Client: Which surface of the target does this minibinder cover?

Consultant: The target is a DUF4262 domain-containing protein from Streptomycetaceae. The binder pairs a strand with an exposed target strand and lays two helices over a neighboring helix and loops. The structures and the effect of every mutation are computed, not measured.

Client: Here is the target: MANVREHGWHVVGVGGGNIPDWSFTVGLWHSYRIPEVAMFGLELQGLMHWVNAGATELRDGAATEPGTLLSGVVEGYQVQVQPVDVSWHRPLLGTAVGFYRQAPVPVVQLVWPDRDHRWPSDEQASPGCRAQPSLWLPVDEHPTGIWTEEAAEP

And the starting binder, our first reference: GMTRAEIEEGAAEVARAFLRFLFDAETSDGSPASVEARERLKRALQERMEELMRKAGWNFEVIRRR

Predicted complex (target, then binder):
Amino acid sequence: MANVREHGWHVVGVGGGNIPDWSFTVGLWHSYRIPEVAMFGLELQGLMHWVNAGATELRDGAATEPGTLLSGVVEGYQVQVQPVDVSWHRPLLGTAVGFYRQAPVPVVQLVWPDRDHRWPSDEQASPGCRAQPSLWLPVDEHPTGIWTEEAAEP
Amino acid sequence: GMTRAEIEEGAAEVARAFLRFLFDAETSDGSPASVEARERLKRALQERMEELMRKAGWNFEVIRRR
């Protein structure tokens, strides 16, 4: 956390267990009044790289409205910005919760498409792409599965 | 050592390799040899990206779940 004050933001990677990896920032709201950035379901070190690229795009003025497409994050692809419902903060973004302590902080998910540019909502999208969580839905409205099981763990 | 530009170019190369790794998984035959080769490549890419992130002075941490 001291690094956020010195460097602007911190990148957390979460790996291990029987669930896909994820990564998120801590400090973007503190330093720049822009949402924290999260990304899910790719190789962990790649996620950390792409989350940091997304943070840079937002710092440089990219829009964050739901559905915004960013071309500067994943080479050759767009990623889609979607809000993360506050119900996911404690179960998935614990380091950010610890840093801010008081109030919910805006968080966005960068949703990635499959190799053929299909989004998770497309039934033809690859299994990996479709396995991304839909964090704009509250936990209790999200389809039951590995992400809601993770959110239920103590 | 590496310049900032060289570090950024290296990270971009690793990121491209991660995308290829992801997309090639859909065409893998699943044989033991193919699985082993993919794991070796994955581990090498992970190590390379972490090295580049350290050289760049990136502020990061990794949490391993149970």

Does the binder attach better after Phe23Glu+Asn59Gln?

Consultant: No, it is predicted to attach less well. In the binder's first helix, position 23 trades aromatic packing on target Tyr77 for a hydrogen bond. On its strand, Gln59 keeps target Asn3 and adds contacts nearby. Losing the ring may outweigh those gains, but the pair prevents assigning blame.

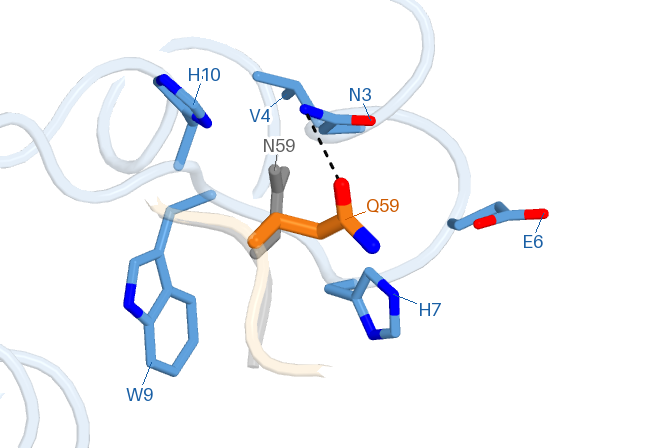
Asn59Gln, with the old side chain gray, the new one orange, and target residues including Asn3 and His10 blue. Throughout, dashed lines are the polar contacts of just the one model drawn; some don't hold up in repeat predictions, and the text doesn't count them.

Client: I'm worried Met53Ala might wreck binding. Should I be?

Consultant: No, predicted binding hardly changes. Shortening this second-helix residue removes its contact with target Met48, which binder Phe60 and Val62 still cover, perhaps sufficiently. The reference keeps Met53.

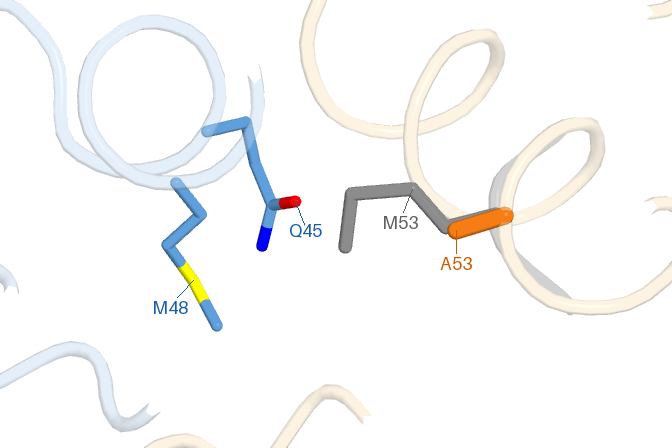
Met53Ala beside target Gln45 and Met48.

Client: Does Phe21Trp push affinity up or down?

Consultant: Up, in the prediction, so this becomes the reference. Both rings rest against target Glu43 from the first helix. The larger indole may cover it better, though the contacts don't establish that, and binder Leu22 and Glu26 actually lose interactions.

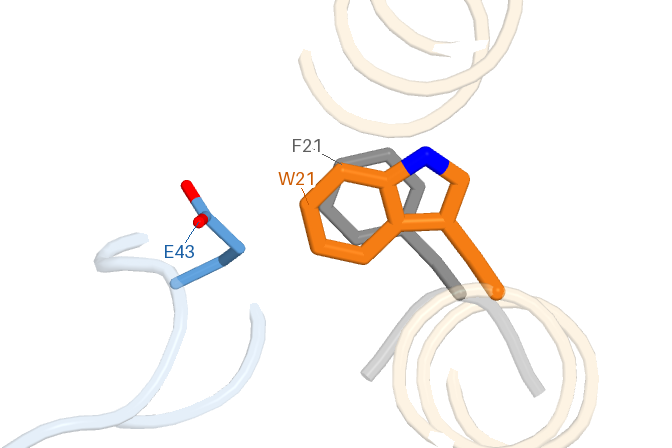
Phe21Trp beside target Glu43.

Client: Is attachment better with Phe18Lys?

Consultant: No, it is predicted to be far worse. Phe18, in the first helix, lies against target Glu43, Gln45 and Gly46. With lysine, the binder has no reliable placement. Burying a charge there is probably costly, even near a glutamate.

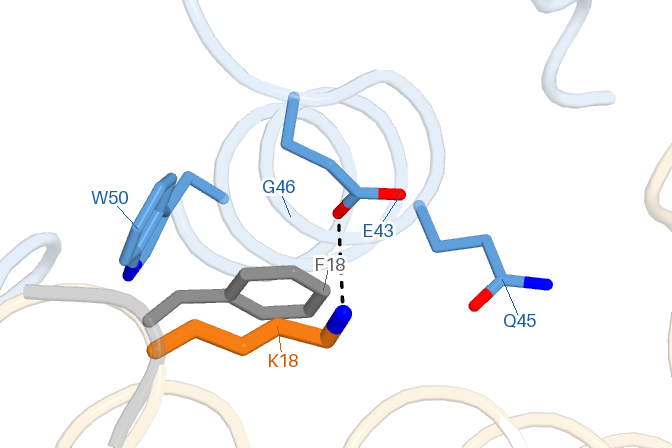
Phe18Lys with target Glu43, Gln45, Gly46 and Trp50.

Client: Should I worry about Arg64Thr?

Consultant: No, it seems to leave modelled binding alone. This strand residue only grazes target Gly15 and Gly16 in either form, so its side chain probably contributes little. Arg64 stays.

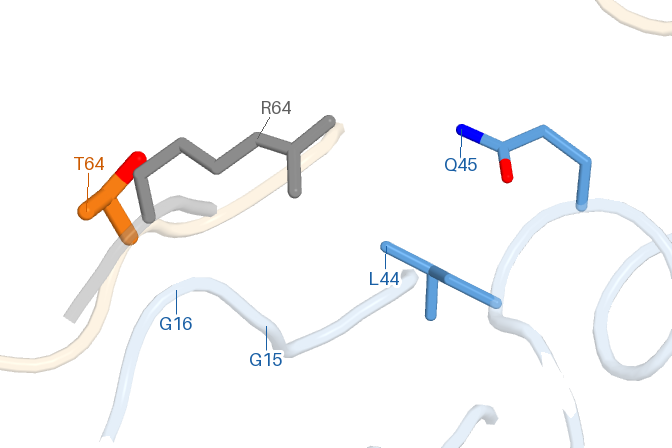
Arg64Thr near target Gly15, Gly16, Leu44 and Gln45.

Client: Which way does Glu61Tyr move affinity?

Consultant: Neither way, by the prediction. A hydrogen bond to target His10 goes, but the backbone bonds to target Val11 and Gly13 remain. That strand pairing may matter more than the side chain.

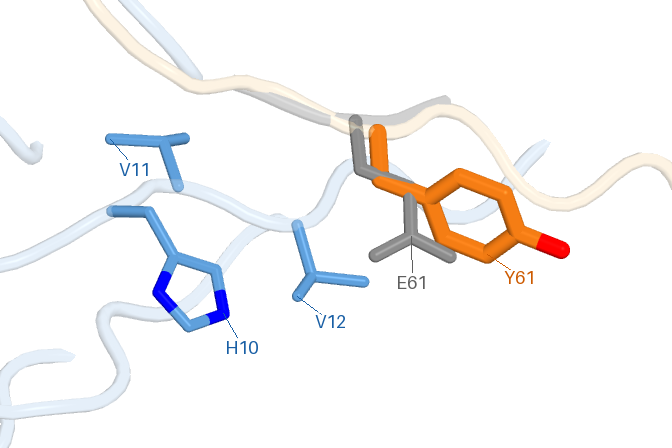
Glu61Tyr beside target His10, Val11 and Val12.

Client: Could you say whether Asn59Ser improves attachment?

Consultant: Yes, predicted attachment is far better, and serine joins Trp21 in the reference. It keeps asparagine's contacts with target Asn3, His10 and Val11, while exchanging a hydrogen bond to the target's Trp9 backbone for a backbone-mediated one with His10. Binder Glu61 also gains packing on target Val12. A smaller side chain may let the strands settle together.

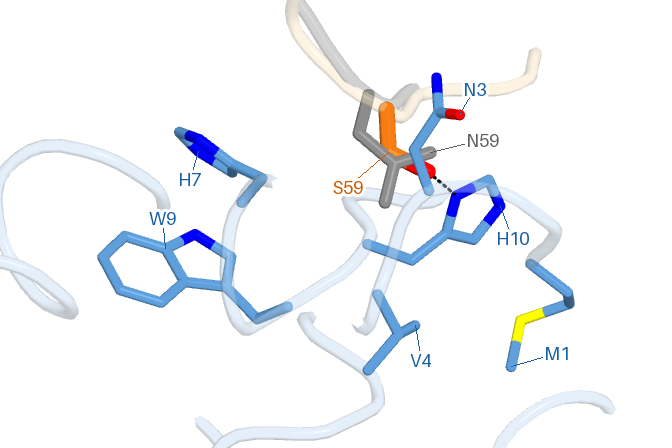
Asn59Ser among target Asn3, Trp9 and His10.

Client: I'm concerned that Lys42Tyr could damage binding. Is that justified?

Consultant: Yes, binding is predicted to worsen greatly. Both residues touch target Glu43 from the second helix, so the contacts alone don't explain it. Lysine's positive charge plausibly suits that acidic neighbor better than a bulky neutral ring.

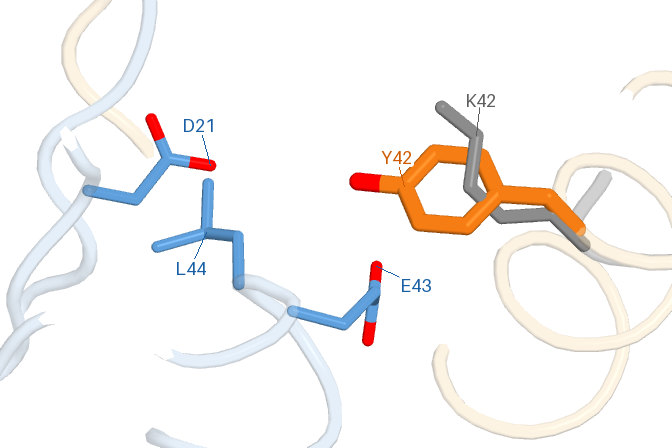
Lys42Tyr near target Asp21, Glu43 and Leu44.

Client: Does Phe23Gln+Val62Glu raise or lower affinity?

Consultant: It lowers predicted affinity sharply. In the reference, Phe23 meets target Tyr77 and Arg115, and strand residue Val62 meets target Met48. The variant has no dependable bound arrangement. Both mutations make nonpolar contacts polar, and either could be responsible.

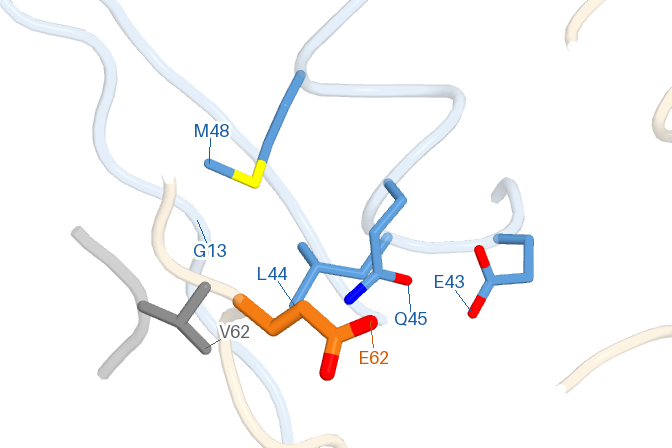
Val62Glu, laid onto the reference pose, near target Leu44, Gln45 and Met48.

Client: Does the binder hold on better after Glu50Arg?

Consultant: No, it is expected to hold less well. This second-helix position still leans on target Gln45 but loses its hydrogen bond. Glutamate can accept a bond from that amide, whereas arginine's side chain cannot, which may explain the decline.

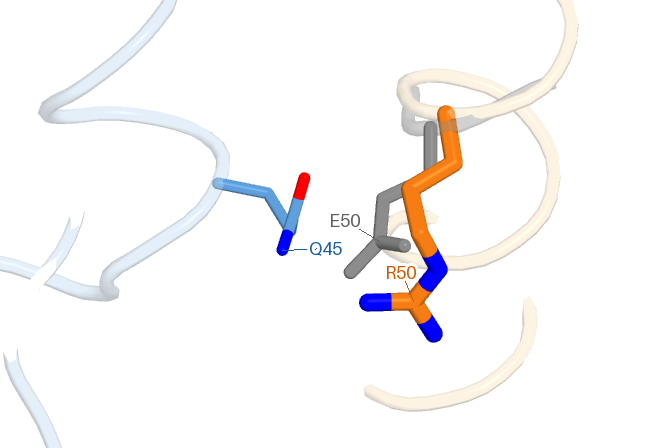
Glu50Arg beside target Gln45.

Client: Is Phe60Asp cause for concern?

Consultant: Yes, computed binding is far worse. Phe60 reaches from the binder's strand to target Val11 and Met48, and with aspartate no trustworthy complex emerges. A short, charged side chain probably suits that greasy patch poorly.

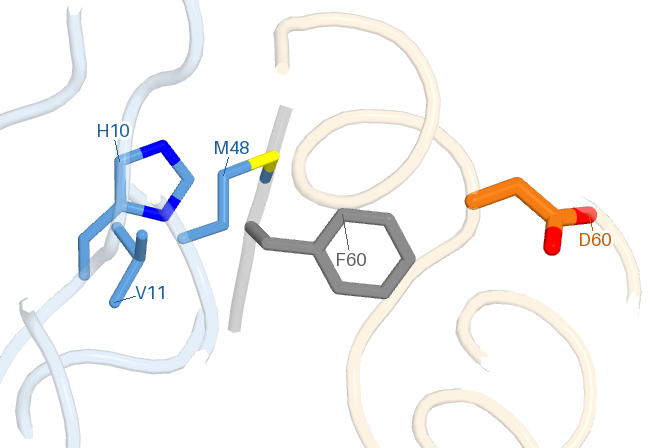
Phe60Asp, laid onto the reference pose, with target His10, Val11 and Met48.

Client: What is your opinion of Phe18Leu+Leu22Ser: affinity up or down?

Consultant: Up, as modelled, and both enter the reference. Leu18 retains packing on target Glu43 and Gln45. One helical turn along, Leu22 only brushes target Leu42, whereas Ser22 sits against it and hydrogen-bonds to the target's Glu43 backbone. Binder Leu19 and Phe23 gain contacts too. Smaller residues may seat the helix better, but neither mutation earns the credit alone.

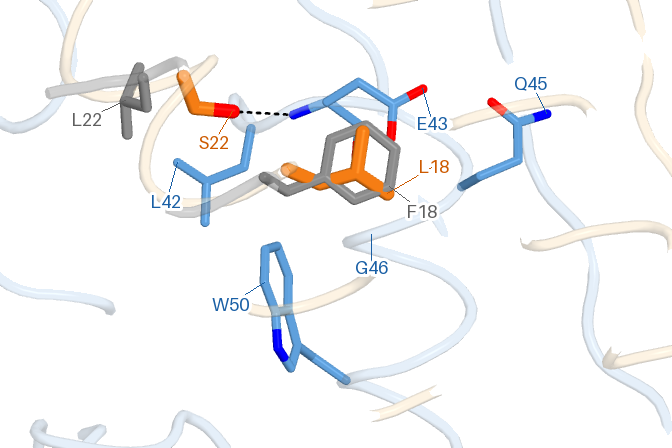
Phe18Leu+Leu22Ser with target Leu42, Glu43 and Gln45.

Client: Does Glu26Asp+Val62Ile make it attach better?

Consultant: No, predicted attachment is about as before. In the first helix, Asp26 keeps target Ser126 and Gly128, adding a hydrogen bond to the former and contact with neighboring Pro127. Ile62 meets target Met48 as valine does. Both preserve the chemistry, and neither is carried forward.

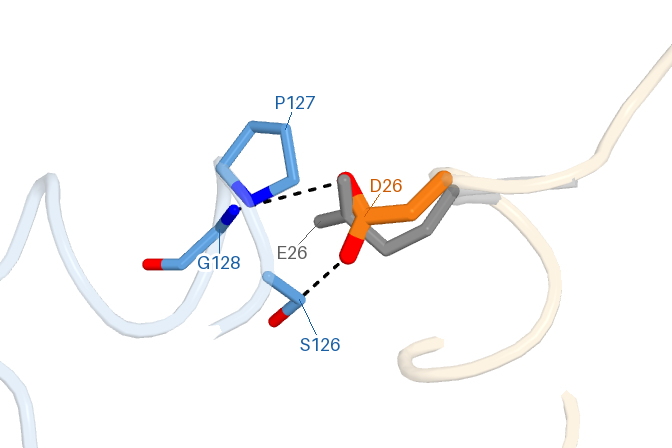
Glu26Asp beside target Ser126, Pro127 and Gly128.

Client: Might Phe60Trp spoil binding?

Consultant: No, expected binding is much the same. Tryptophan covers target Val11 and Met48 just as phenylalanine does, suggesting that either aromatic ring serves this patch. Phe60 stays.

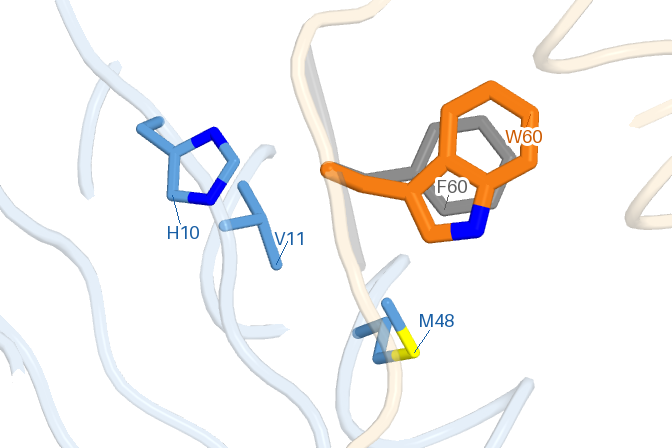
Phe60Trp against target Val11 and Met48.

Client: Where does Phe23Glu+Glu61Thr take affinity?

Consultant: Down, in the prediction. Glu23 hydrogen-bonds to target Tyr77 but gives up the ring's packing on target Tyr77, Trp112 and Asp114, and binder Asp24 loses its salt bridge to target Arg115. Thr61 keeps the strand's hydrogen bonds with less packing. Every variant lacking Phe23 fares worse, which casts suspicion on that loss, though none isolates it.

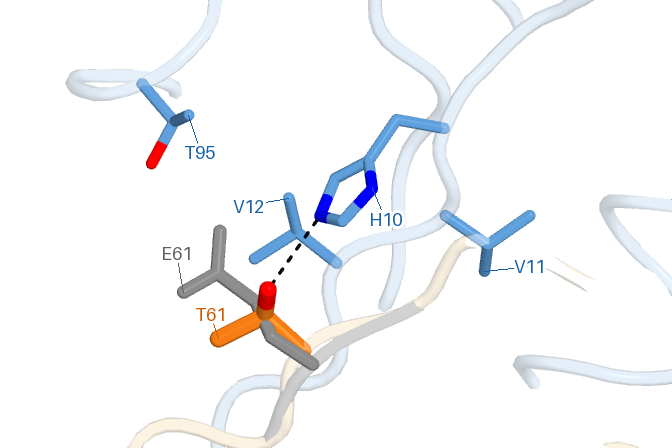
Glu61Thr with target His10, Val11, Val12 and Thr95.

Client: Is the binder better attached with Trp58Thr?

Consultant: No, it is modelled as about equal, and the reference stands. This loop tryptophan spans target Val11, Met48, His49 and Asn52, while threonine scarcely reaches the surface. The contacts don't explain why so much packing is dispensable.

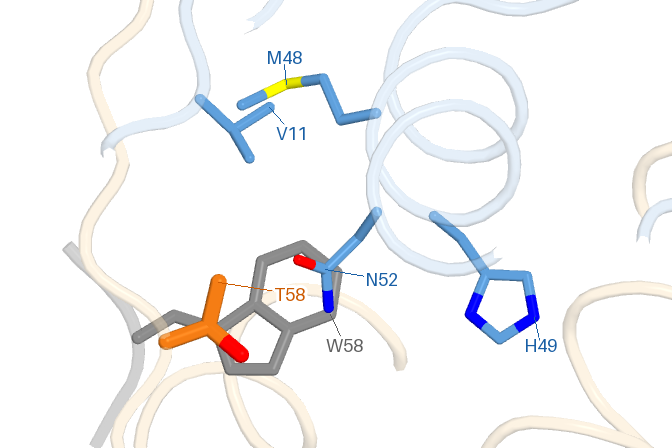
Trp58Thr near target Val11, Met48, His49 and Asn52.

Client: Should I be uneasy about Leu18Pro+Arg65Pro?

Consultant: Yes, predicted binding falls steeply. The binder shifts, although Pro18 still touches target Glu43 and Gln45. In the binder's tail, Arg65 lies against target Val14, Gly16, Ile19 and Trp22 and pairs with the target's Gly15 backbone; Pro65 meets only target Gly17. Proline lacks a backbone amide hydrogen, so it could disrupt the helix, the pairing, or both.

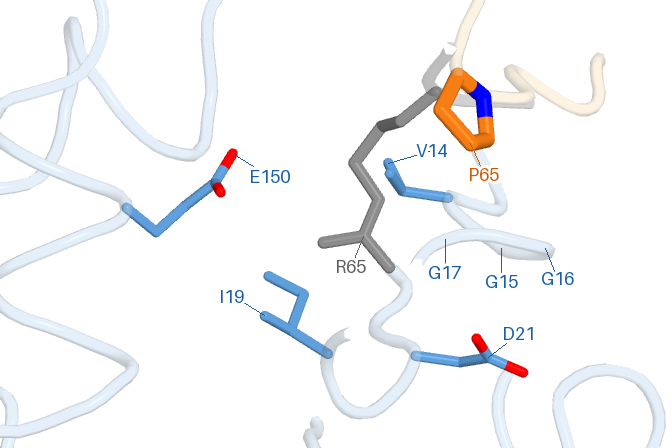
Arg65Pro near target Val14, Gly15, Gly16, Gly17 and Ile19.

Client: Which design is best overall?

Consultant: The one with Phe18Leu+Phe21Trp+Leu22Ser+Asn59Ser, predicted to bind far better than the start: GMTRAEIEEGAAEVARALLRWSFDAETSDGSPASVEARERLKRALQERMEELMRKAGWSFEVIRRR

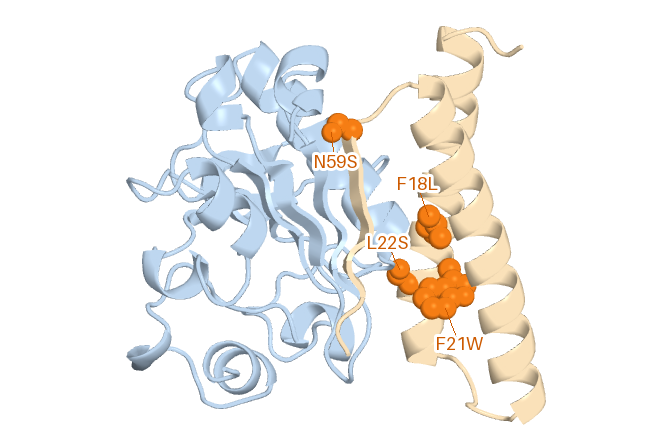
The final complex, with the target pale blue, the binder pale orange, and side chains that differ from the start as orange spheres.

Client: So what does this target want from a binder?

Consultant: The predictions favor a strand paired with target Val11, Gly13 and Gly15, carrying a small serine at binder position 59, an aromatic at 60 and probably a branched nonpolar residue at 62. In the first helix they favor Trp21, Leu18 together with Ser22, and probably a ring at 23. In the second, they prefer Lys42 beside target Glu43 and Glu50 bonded to target Gln45.

Binder positions 53, 58, 61 and 64 appear more forgiving. The predictions argue against lysine at 18 and aspartate at 60 and, less certainly because those mutations come in pairs, against polar residues at 23 or 62 and proline where the backbone needs to donate a hydrogen bond.